Engineer: The target is a peptidase M41 domain-containing protein from Lentzea guizhouensis, with this sequence: MMLNVSRRQSRQIELLTPAHHEAGHAVILVDGGISVESVQLFKSERGASRPYWGHVSTGLEVEECSRQQLEVCGVCAFAGAEAEAFYLMLVGFTQAEALDLAYSGAEDDLATLFREVLPRLRLQPEYLRSSAANAVHAQWPRIERIAAVLAVRMQVGPRDLG

The starting design is an 88-residue minibinder: MTVREKFEKFESKFYRIIARGQTTQKIFDELEEVYKEFIKSPDDDEVLKYLKIIVTFALEMLEEYLTKKNIKKFKKMLKKLKKIEKER

In silico complex, binder last:
């Protein structure tokens, strides 16, 4: 089923997948008024299940967040996977496949959401997920541009996030 | 597999299923199974902490998916977890 993808296309997808994931996080944070210091991609060690992984640096602790900032963090927790899933659908995955893959890679995002954010923010995860999906779709050209820059440079800063 | 490892596998699955809107009775059955395993030797403070958070979340945010039997059991589970926490 996926055997028709060339090795070059497969390597591009492996890089662009986490790039879109992190770009989704960054755009939601910036639009919510949370400063993003940097977004970085890293190469994994040999033998890792994912060749690349990413990180968004803000300097903001959950305990320091206002209620509005907590809601932004809650939406952000879903925005990485939602951006990743949308990218995967554009390159040919079904919606079901794309969501399965994206959310299987979102374990740390979801752990933070359920362990730290939701106990302080009494909103339904479905509301936050819908908000993230809508924001990702509305901001897609921006997410795509940032992901492309991130995939080439392995890092973006505040100037790139506009 | 250790109790910690069994919990962590369940925990990741629970969050993913809830996040995806795929909530069914099966995940609540699995929650009960993980609780029963933990309570046999409830030594792990991190498992205690996050298991309590999950049972609380189920009761407060997922009530529409719970049977009356689930609600009764989960309230008992939460009381037990809180009692264990106080004794530490």
């Amino acid at each position: 089923m996926m055997l028709n993808v060339s090795r070059r296309q497969s390597r591009q997808i492996e890089l662009l997948t986490p790039a879109h994931h992190e770009a989704g996080h960054a755009v939601i944070l910036v639009d919510g008024g949370i400063s993003v210091e940097s977004v970085q991609l890293f190469k994994s060690e040999r033998g890792a299940s994912r060749p690349y992984w990413g990180h968004v640096s803000t300097g903001l602790e959950v305990e320091e967040c206002s209620r509005q900032q907590l809601e932004v963090c809650g939406v952000c927790a879903f925005a990485g996977a939602e951006a990743e899933a949308f990218y995967l659908m554009l390159v040919g995955f079904t919606q079901a496949e794309a969501l399965d893959l994206a959310y299987s890679g979102a374990e740390d995002d979801l752990a933070t959401l359920f362990r730290e954010v939701l106990p302080r923010l009494r909103l339904q995860p479905e509301y936050l997920r819908s908000s993230a999906a809508n924001a990702v779709h509305a901001q897609w050209p921006r997410i795509e541009r940032i992901a492309a820059v991130l995939a080439v440079r392995m890092q973006v800063g505040p100037r790139d996030l506009g | 597999m250790t109790v910690r490892e069994k919990f962590e596998k369940f925990e990741s699955k629970f969050y993913r299923i809830i996040a995806r809107g795929q909530t069914t009775q099966k995940i609540f059955d699995e929650l009960e199974e993980v609780y029963k395993e933990f309570i046999k030797s409830p030594d792990d403070d991190e498992v205690l902490k996050y298991l309590k958070i999950i049972v609380t979340f189920a009761l407060e945010m997922l009530e529409e998916y719970l049977t009356k039997k689930n609600i009764k059991k989960f309230k008992k589970m939460l009381k037990k977890l809180k009692k264990i926490e106080k004794e530490r």

How does it sit?

Analyst: On the binder's first helix, Y15, I18 and A19 cover a mostly hydrophobic patch that includes target F78, L110 and F114. On its third, F57 and M61 reach the stretch from target L118 to P125. Binder E11, R20 and E60 form salt bridges with target R115, D100 and R122, respectively. All structures and outcomes here are computed predictions rather than measurements.

Engineer: With this as our template, would binding suffer from the replacement I18V?

Analyst: No, predicted binding improves, and I18V enters the template. Valine rests against target F114 as isoleucine does. The shorter branch may fit more comfortably, though the contacts show no difference.

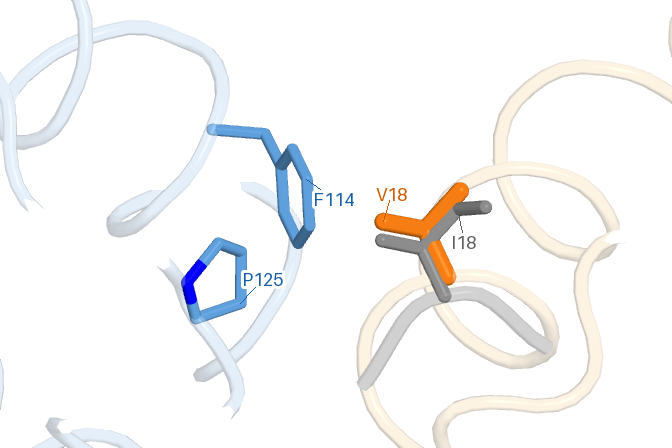
I18V near target F114 and P125, with the old side chain gray, the new one orange and target residues blue. Only one of the repeated predictions is pictured each time, with dashes for its possible hydrogen bonds; the text goes by what most predictions agree on, which may be fewer bonds.

Engineer: Does M61F tend to improve or spoil binding?

Analyst: It spoils predicted binding badly. Methionine lies along target R122, L123 and Q124, with a backbone hydrogen bond to Q124. The rigid ring yields no reliable placement of the binder, so the cause is unclear.

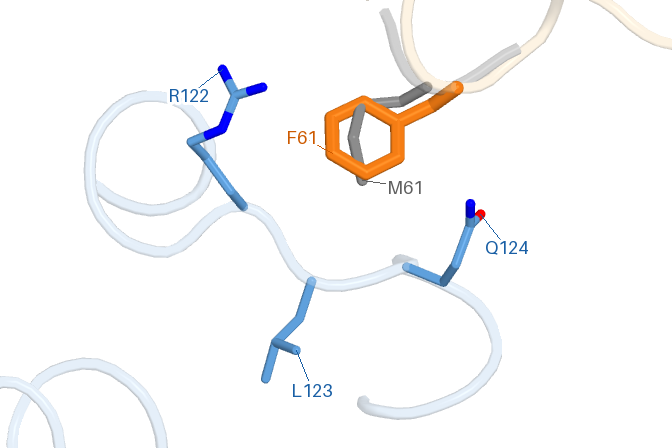
M61F beside target R122, L123 and Q124.

Engineer: What's the binding outcome of N70Q?

Analyst: No meaningful shift is predicted, so the template stays. Neither amide keeps a lasting contact with the target from this spot on the fourth helix.

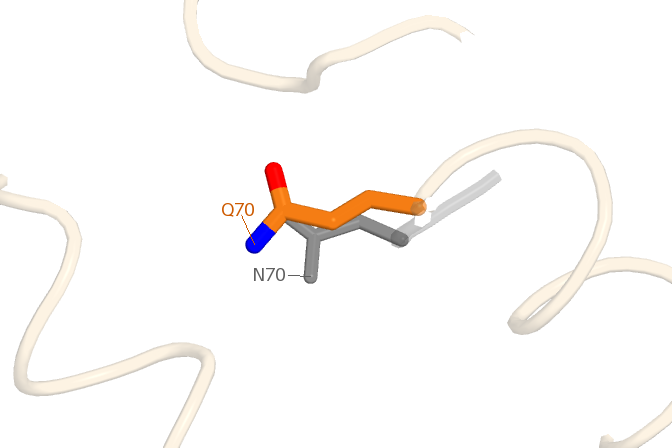
N70Q, with no target residue close enough to draw.

Engineer: Tag E11R+M61N+Y65E as better, worse or a tie.

Analyst: Worse, by a large predicted margin, with no dependable binding arrangement. Arginine replaces the acid paired with target R115, inviting repulsion. Asparagine shortens the side chain along the R122–Q124 loop, and glutamate replaces a tyrosine that grazes target E126. Any of them could be responsible.

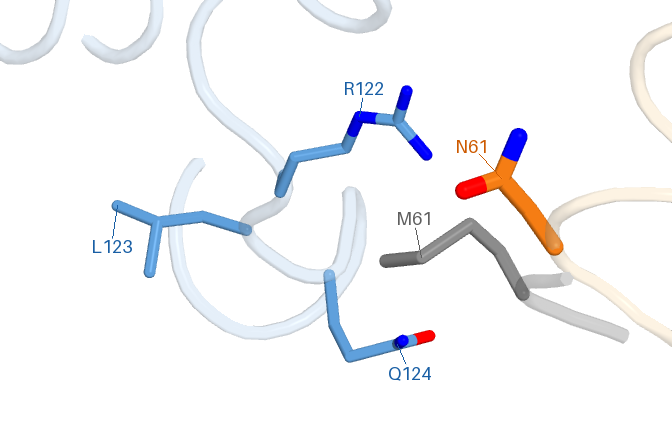
M61N beside target R122, L123 and Q124.

Engineer: True or false: E8K+S12A+M61F outperforms the template.

Analyst: True, the predicted gain is large, and all three are carried forward. K8, like E8, makes no consistent contact. A12 settles against target E107, which serine only brushes in the template. F61 keeps methionine's loop contacts and backbone hydrogen bond, while binder F57 loses target L118. Since M61F fares poorly alone, it seems to depend on E8K, S12A or both.

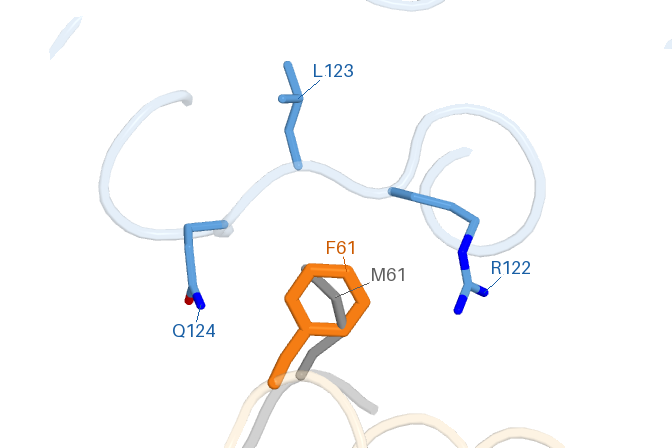
M61F against target R122, L123 and Q124.

Engineer: Could E11F+Y50F+F61Q give a tighter hold?

Analyst: No, a much looser one is predicted, and the binder's position becomes uncertain. The variant removes the acid and the tyrosine hydroxyl near target R115, and trades the ring on the loop for a polar amide. Their effects can't be separated here.

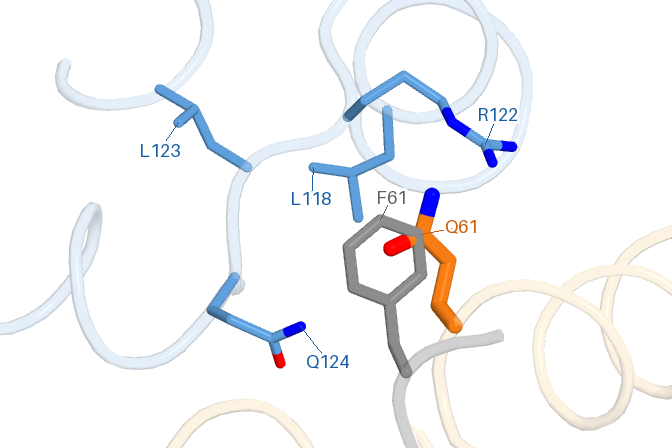
F61Q near target L118, R122, L123 and Q124.

Engineer: Would binding suffer with A19L?

Analyst: Yes, severely in the prediction, which offers no trustworthy placement. Alanine's methyl nestles against target F78 and L110, with its backbone hydrogen-bonded to R129. Leucine probably needs more room than that close approach allows.

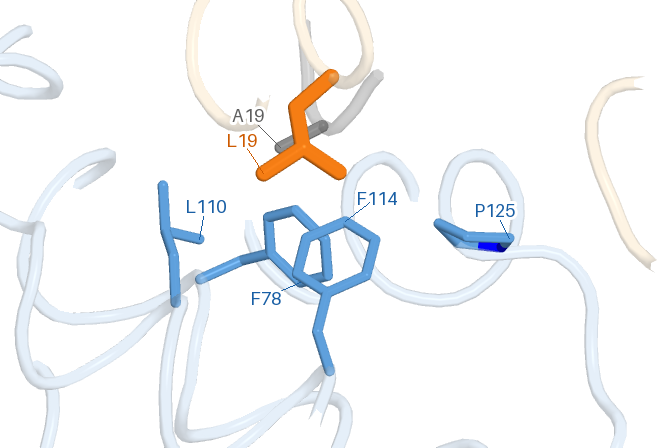
A19L among target F78, L110, F114 and P125.

Engineer: Does I53S help or hurt?

Analyst: It hurts predicted binding greatly. Isoleucine only skims target F114, R115 and P119, but serine loses even that, and binder Y15 slips off R115. The hydrophobic bulk may brace neighboring interface residues.

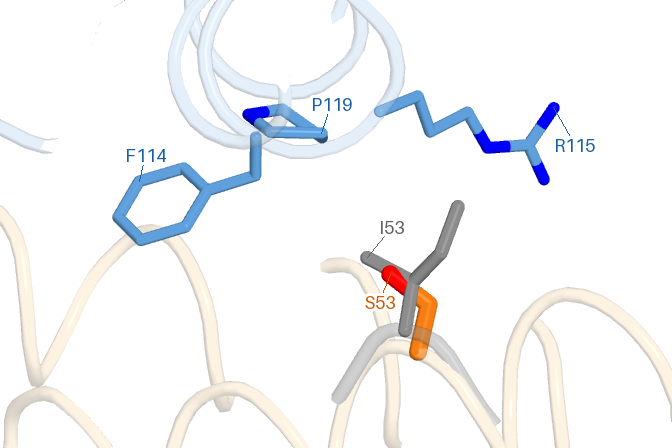
I53S near target F114, R115 and P119.

Engineer: What comes of E11R+R16K+A19F?

Analyst: A large predicted reduction, with no convincing complex. Position 11 again turns positive beside target R115, and lysine replaces the arginine lying against target Y103. Phenylalanine could crowd target F78 and L110, as leucine seems to, but this round doesn't isolate it.

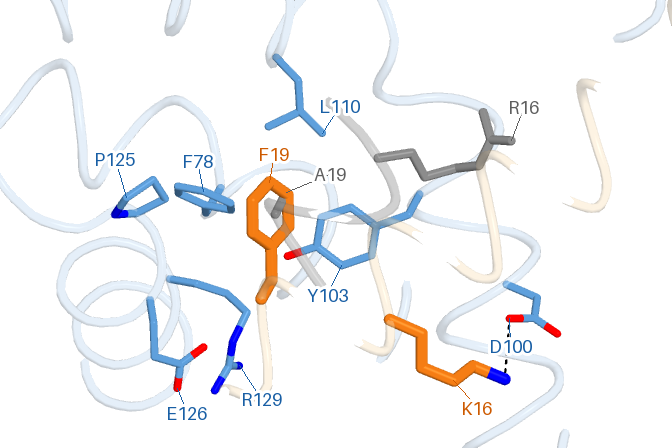
A19F and R16K near target F78, D100, Y103, L110 and R129.

Engineer: Better, worse or a tie for Y50F?

Analyst: Worse, as modelled. Either ring leans on target R115, so the contacts don't explain the drop. The hydroxyl may simply suit these charged surroundings.

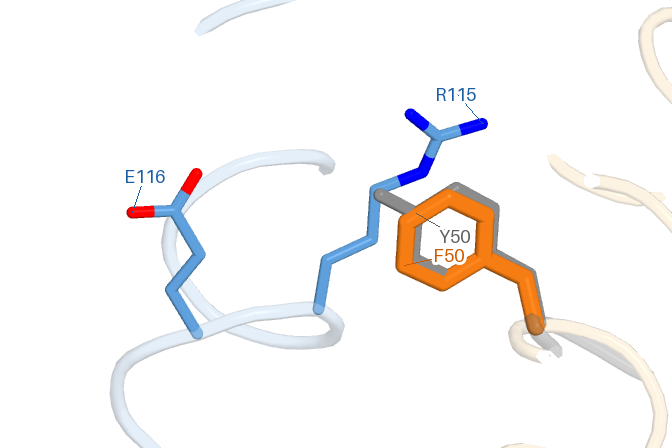
Y50F near target R115 and E116.

Engineer: True or false: A12N beats the template.

Analyst: False, it is predicted to fall far short. Asparagine keeps alanine's contact with target E107 and even adds a hydrogen bond. That bond may not repay the cost of squeezing in a larger polar group and stripping away its water.

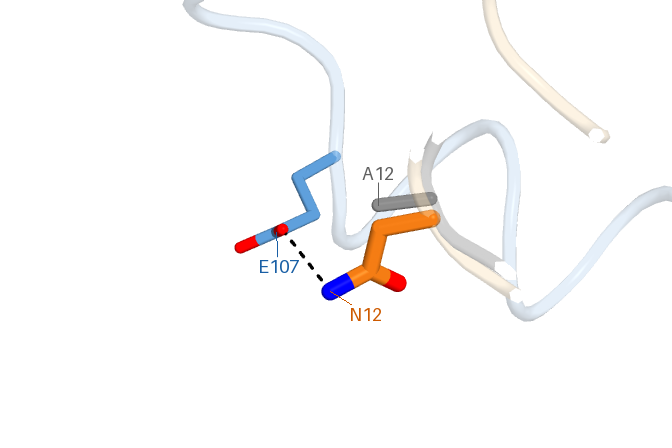
A12N beside target E107.

Engineer: Could E11S tighten the hold?

Analyst: No, the predicted hold stays similar, and the template keeps E11. Serine gives up the salt bridge and hardly reaches target R115. Meanwhile binder Y15 switches from packing against R115 to hydrogen bonding with it, and binder F57 regains target L118, perhaps compensating.

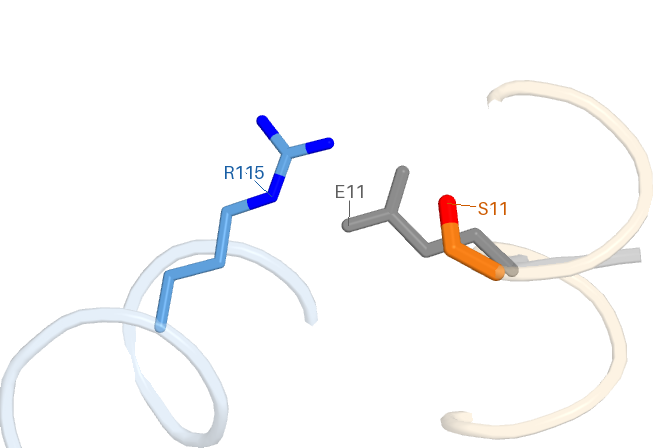
E11S beside target R115.

Engineer: Would R20W+E46W+I53V cost any binding?

Analyst: Yes, a great deal is the prediction. W20 covers target L99, Y103 and R129 but loses arginine's salt bridge to D100, which binder R16 takes up. W46 presses more fully on target R115, while V53 only grazes F114. Binder Y15, A19 and F61 lose target R115, L110 and Q124, respectively, suggesting that the replacements together unsettle the fit.

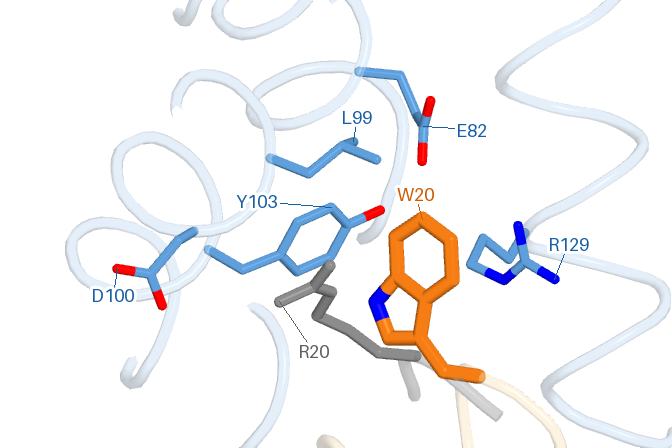
R20W near target L99, D100, Y103 and R129.

Engineer: Does Y15I+R20I+F61K improve things or spoil them?

Analyst: It spoils predicted binding heavily, leaving the orientation unresolved. It removes the ring spanning target L110, A111, F114 and R115, drops the charge paired with D100, and puts a positive charge near R122. Each is a plausible liability.

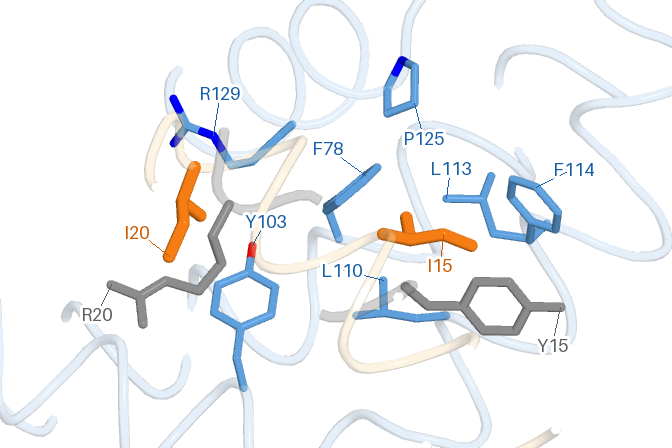
Y15I and R20I near target F78, Y103, L110 and F114.

Engineer: What's the outcome of R16K+R20K+Y50S?

Analyst: A steep predicted reduction, without a credible bound position. The lysines preserve charge but lack arginine's flat guanidinium, which may suit target Y103 and D100. Serine also removes the ring against target R115, so the lysines can't be singled out.

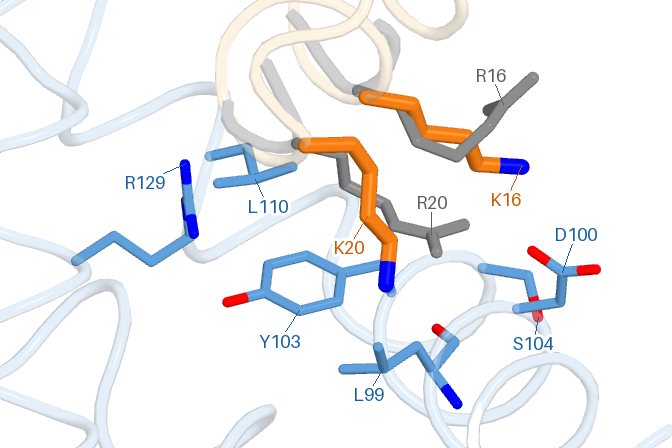
R20K and R16K, laid onto the template's pose, near target L99, D100 and Y103.

Engineer: How would you tag N70Q on the present template?

Analyst: Better in the prediction, and it is carried forward. Neither residue stays in touch with the target. Glutamine generally favors helices more than asparagine does, but the earlier tie makes any such explanation tentative.

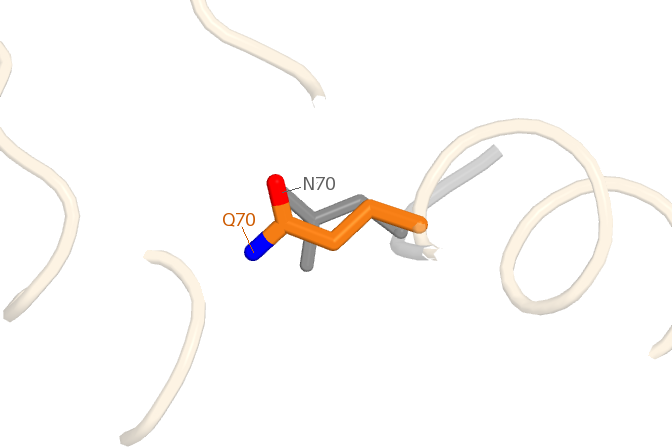
N70Q, with no target residue near enough to show.

Engineer: True or false: Y15F outperforms the template.

Analyst: False, it is predicted to underperform by far. Phenylalanine meets the same target residues, L110, A111, F114 and R115. Only the hydroxyl is missing, so a polar interaction, perhaps with R115, may matter, though the contacts don't establish one in the template.

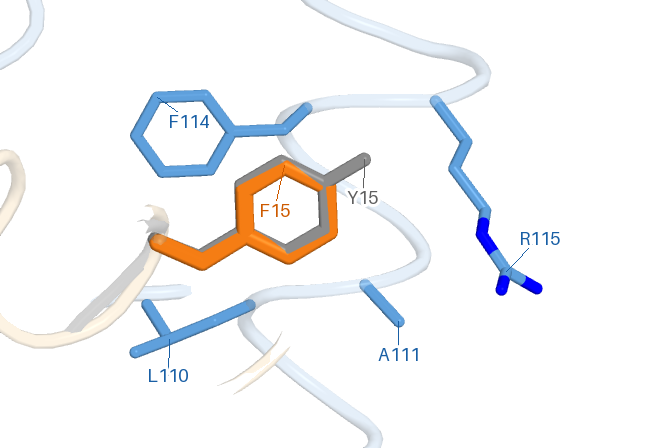
Y15F against target L110, A111, F114 and R115.

Engineer: Which design comes out best?

Analyst: The one carrying E8K+S12A+I18V+M61F+N70Q, with a confidently modelled interface and far better predicted binding than the start: MTVREKFKKFEAKFYRIVARGQTTQKIFDELEEVYKEFIKSPDDDEVLKYLKIIVTFALEFLEEYLTKKQIKKFKKMLKKLKKIEKER

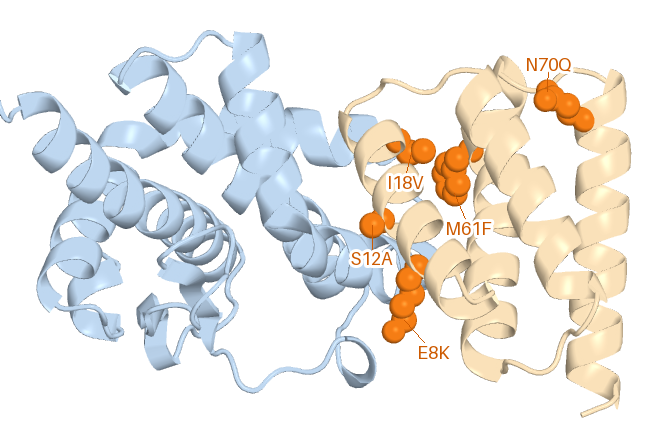
The final complex, with the target pale blue, the binder pale orange and side chains that differ from the start as orange spheres.

Engineer: What does this target want from a binder?

Analyst: The predictions favor a close hydrophobic fit edged with polar groups. On the binder's first helix, that means tyrosine at 15 across target L110 to R115, valine at 18 against F114, and small alanines at 12 and 19 facing E107 and the F78–L110 patch. Arginines at 16 and 20 serve target Y103 and D100, though neither is tested alone.

On the third helix, they favor tyrosine at 50 beside target R115 and isoleucine at 53 near P119. Binder F57 on target F114 and the E60 salt bridge to R122 persist, but go untested. Phenylalanine at 61 suits the target loop when E8K and S12A accompany it, and the salt bridge from binder E11 appears dispensable.

The predictions argue against enlarging 12 or 19, putting serine at 53, or removing the hydroxyl at 15 or 50, even when the contacts look preserved.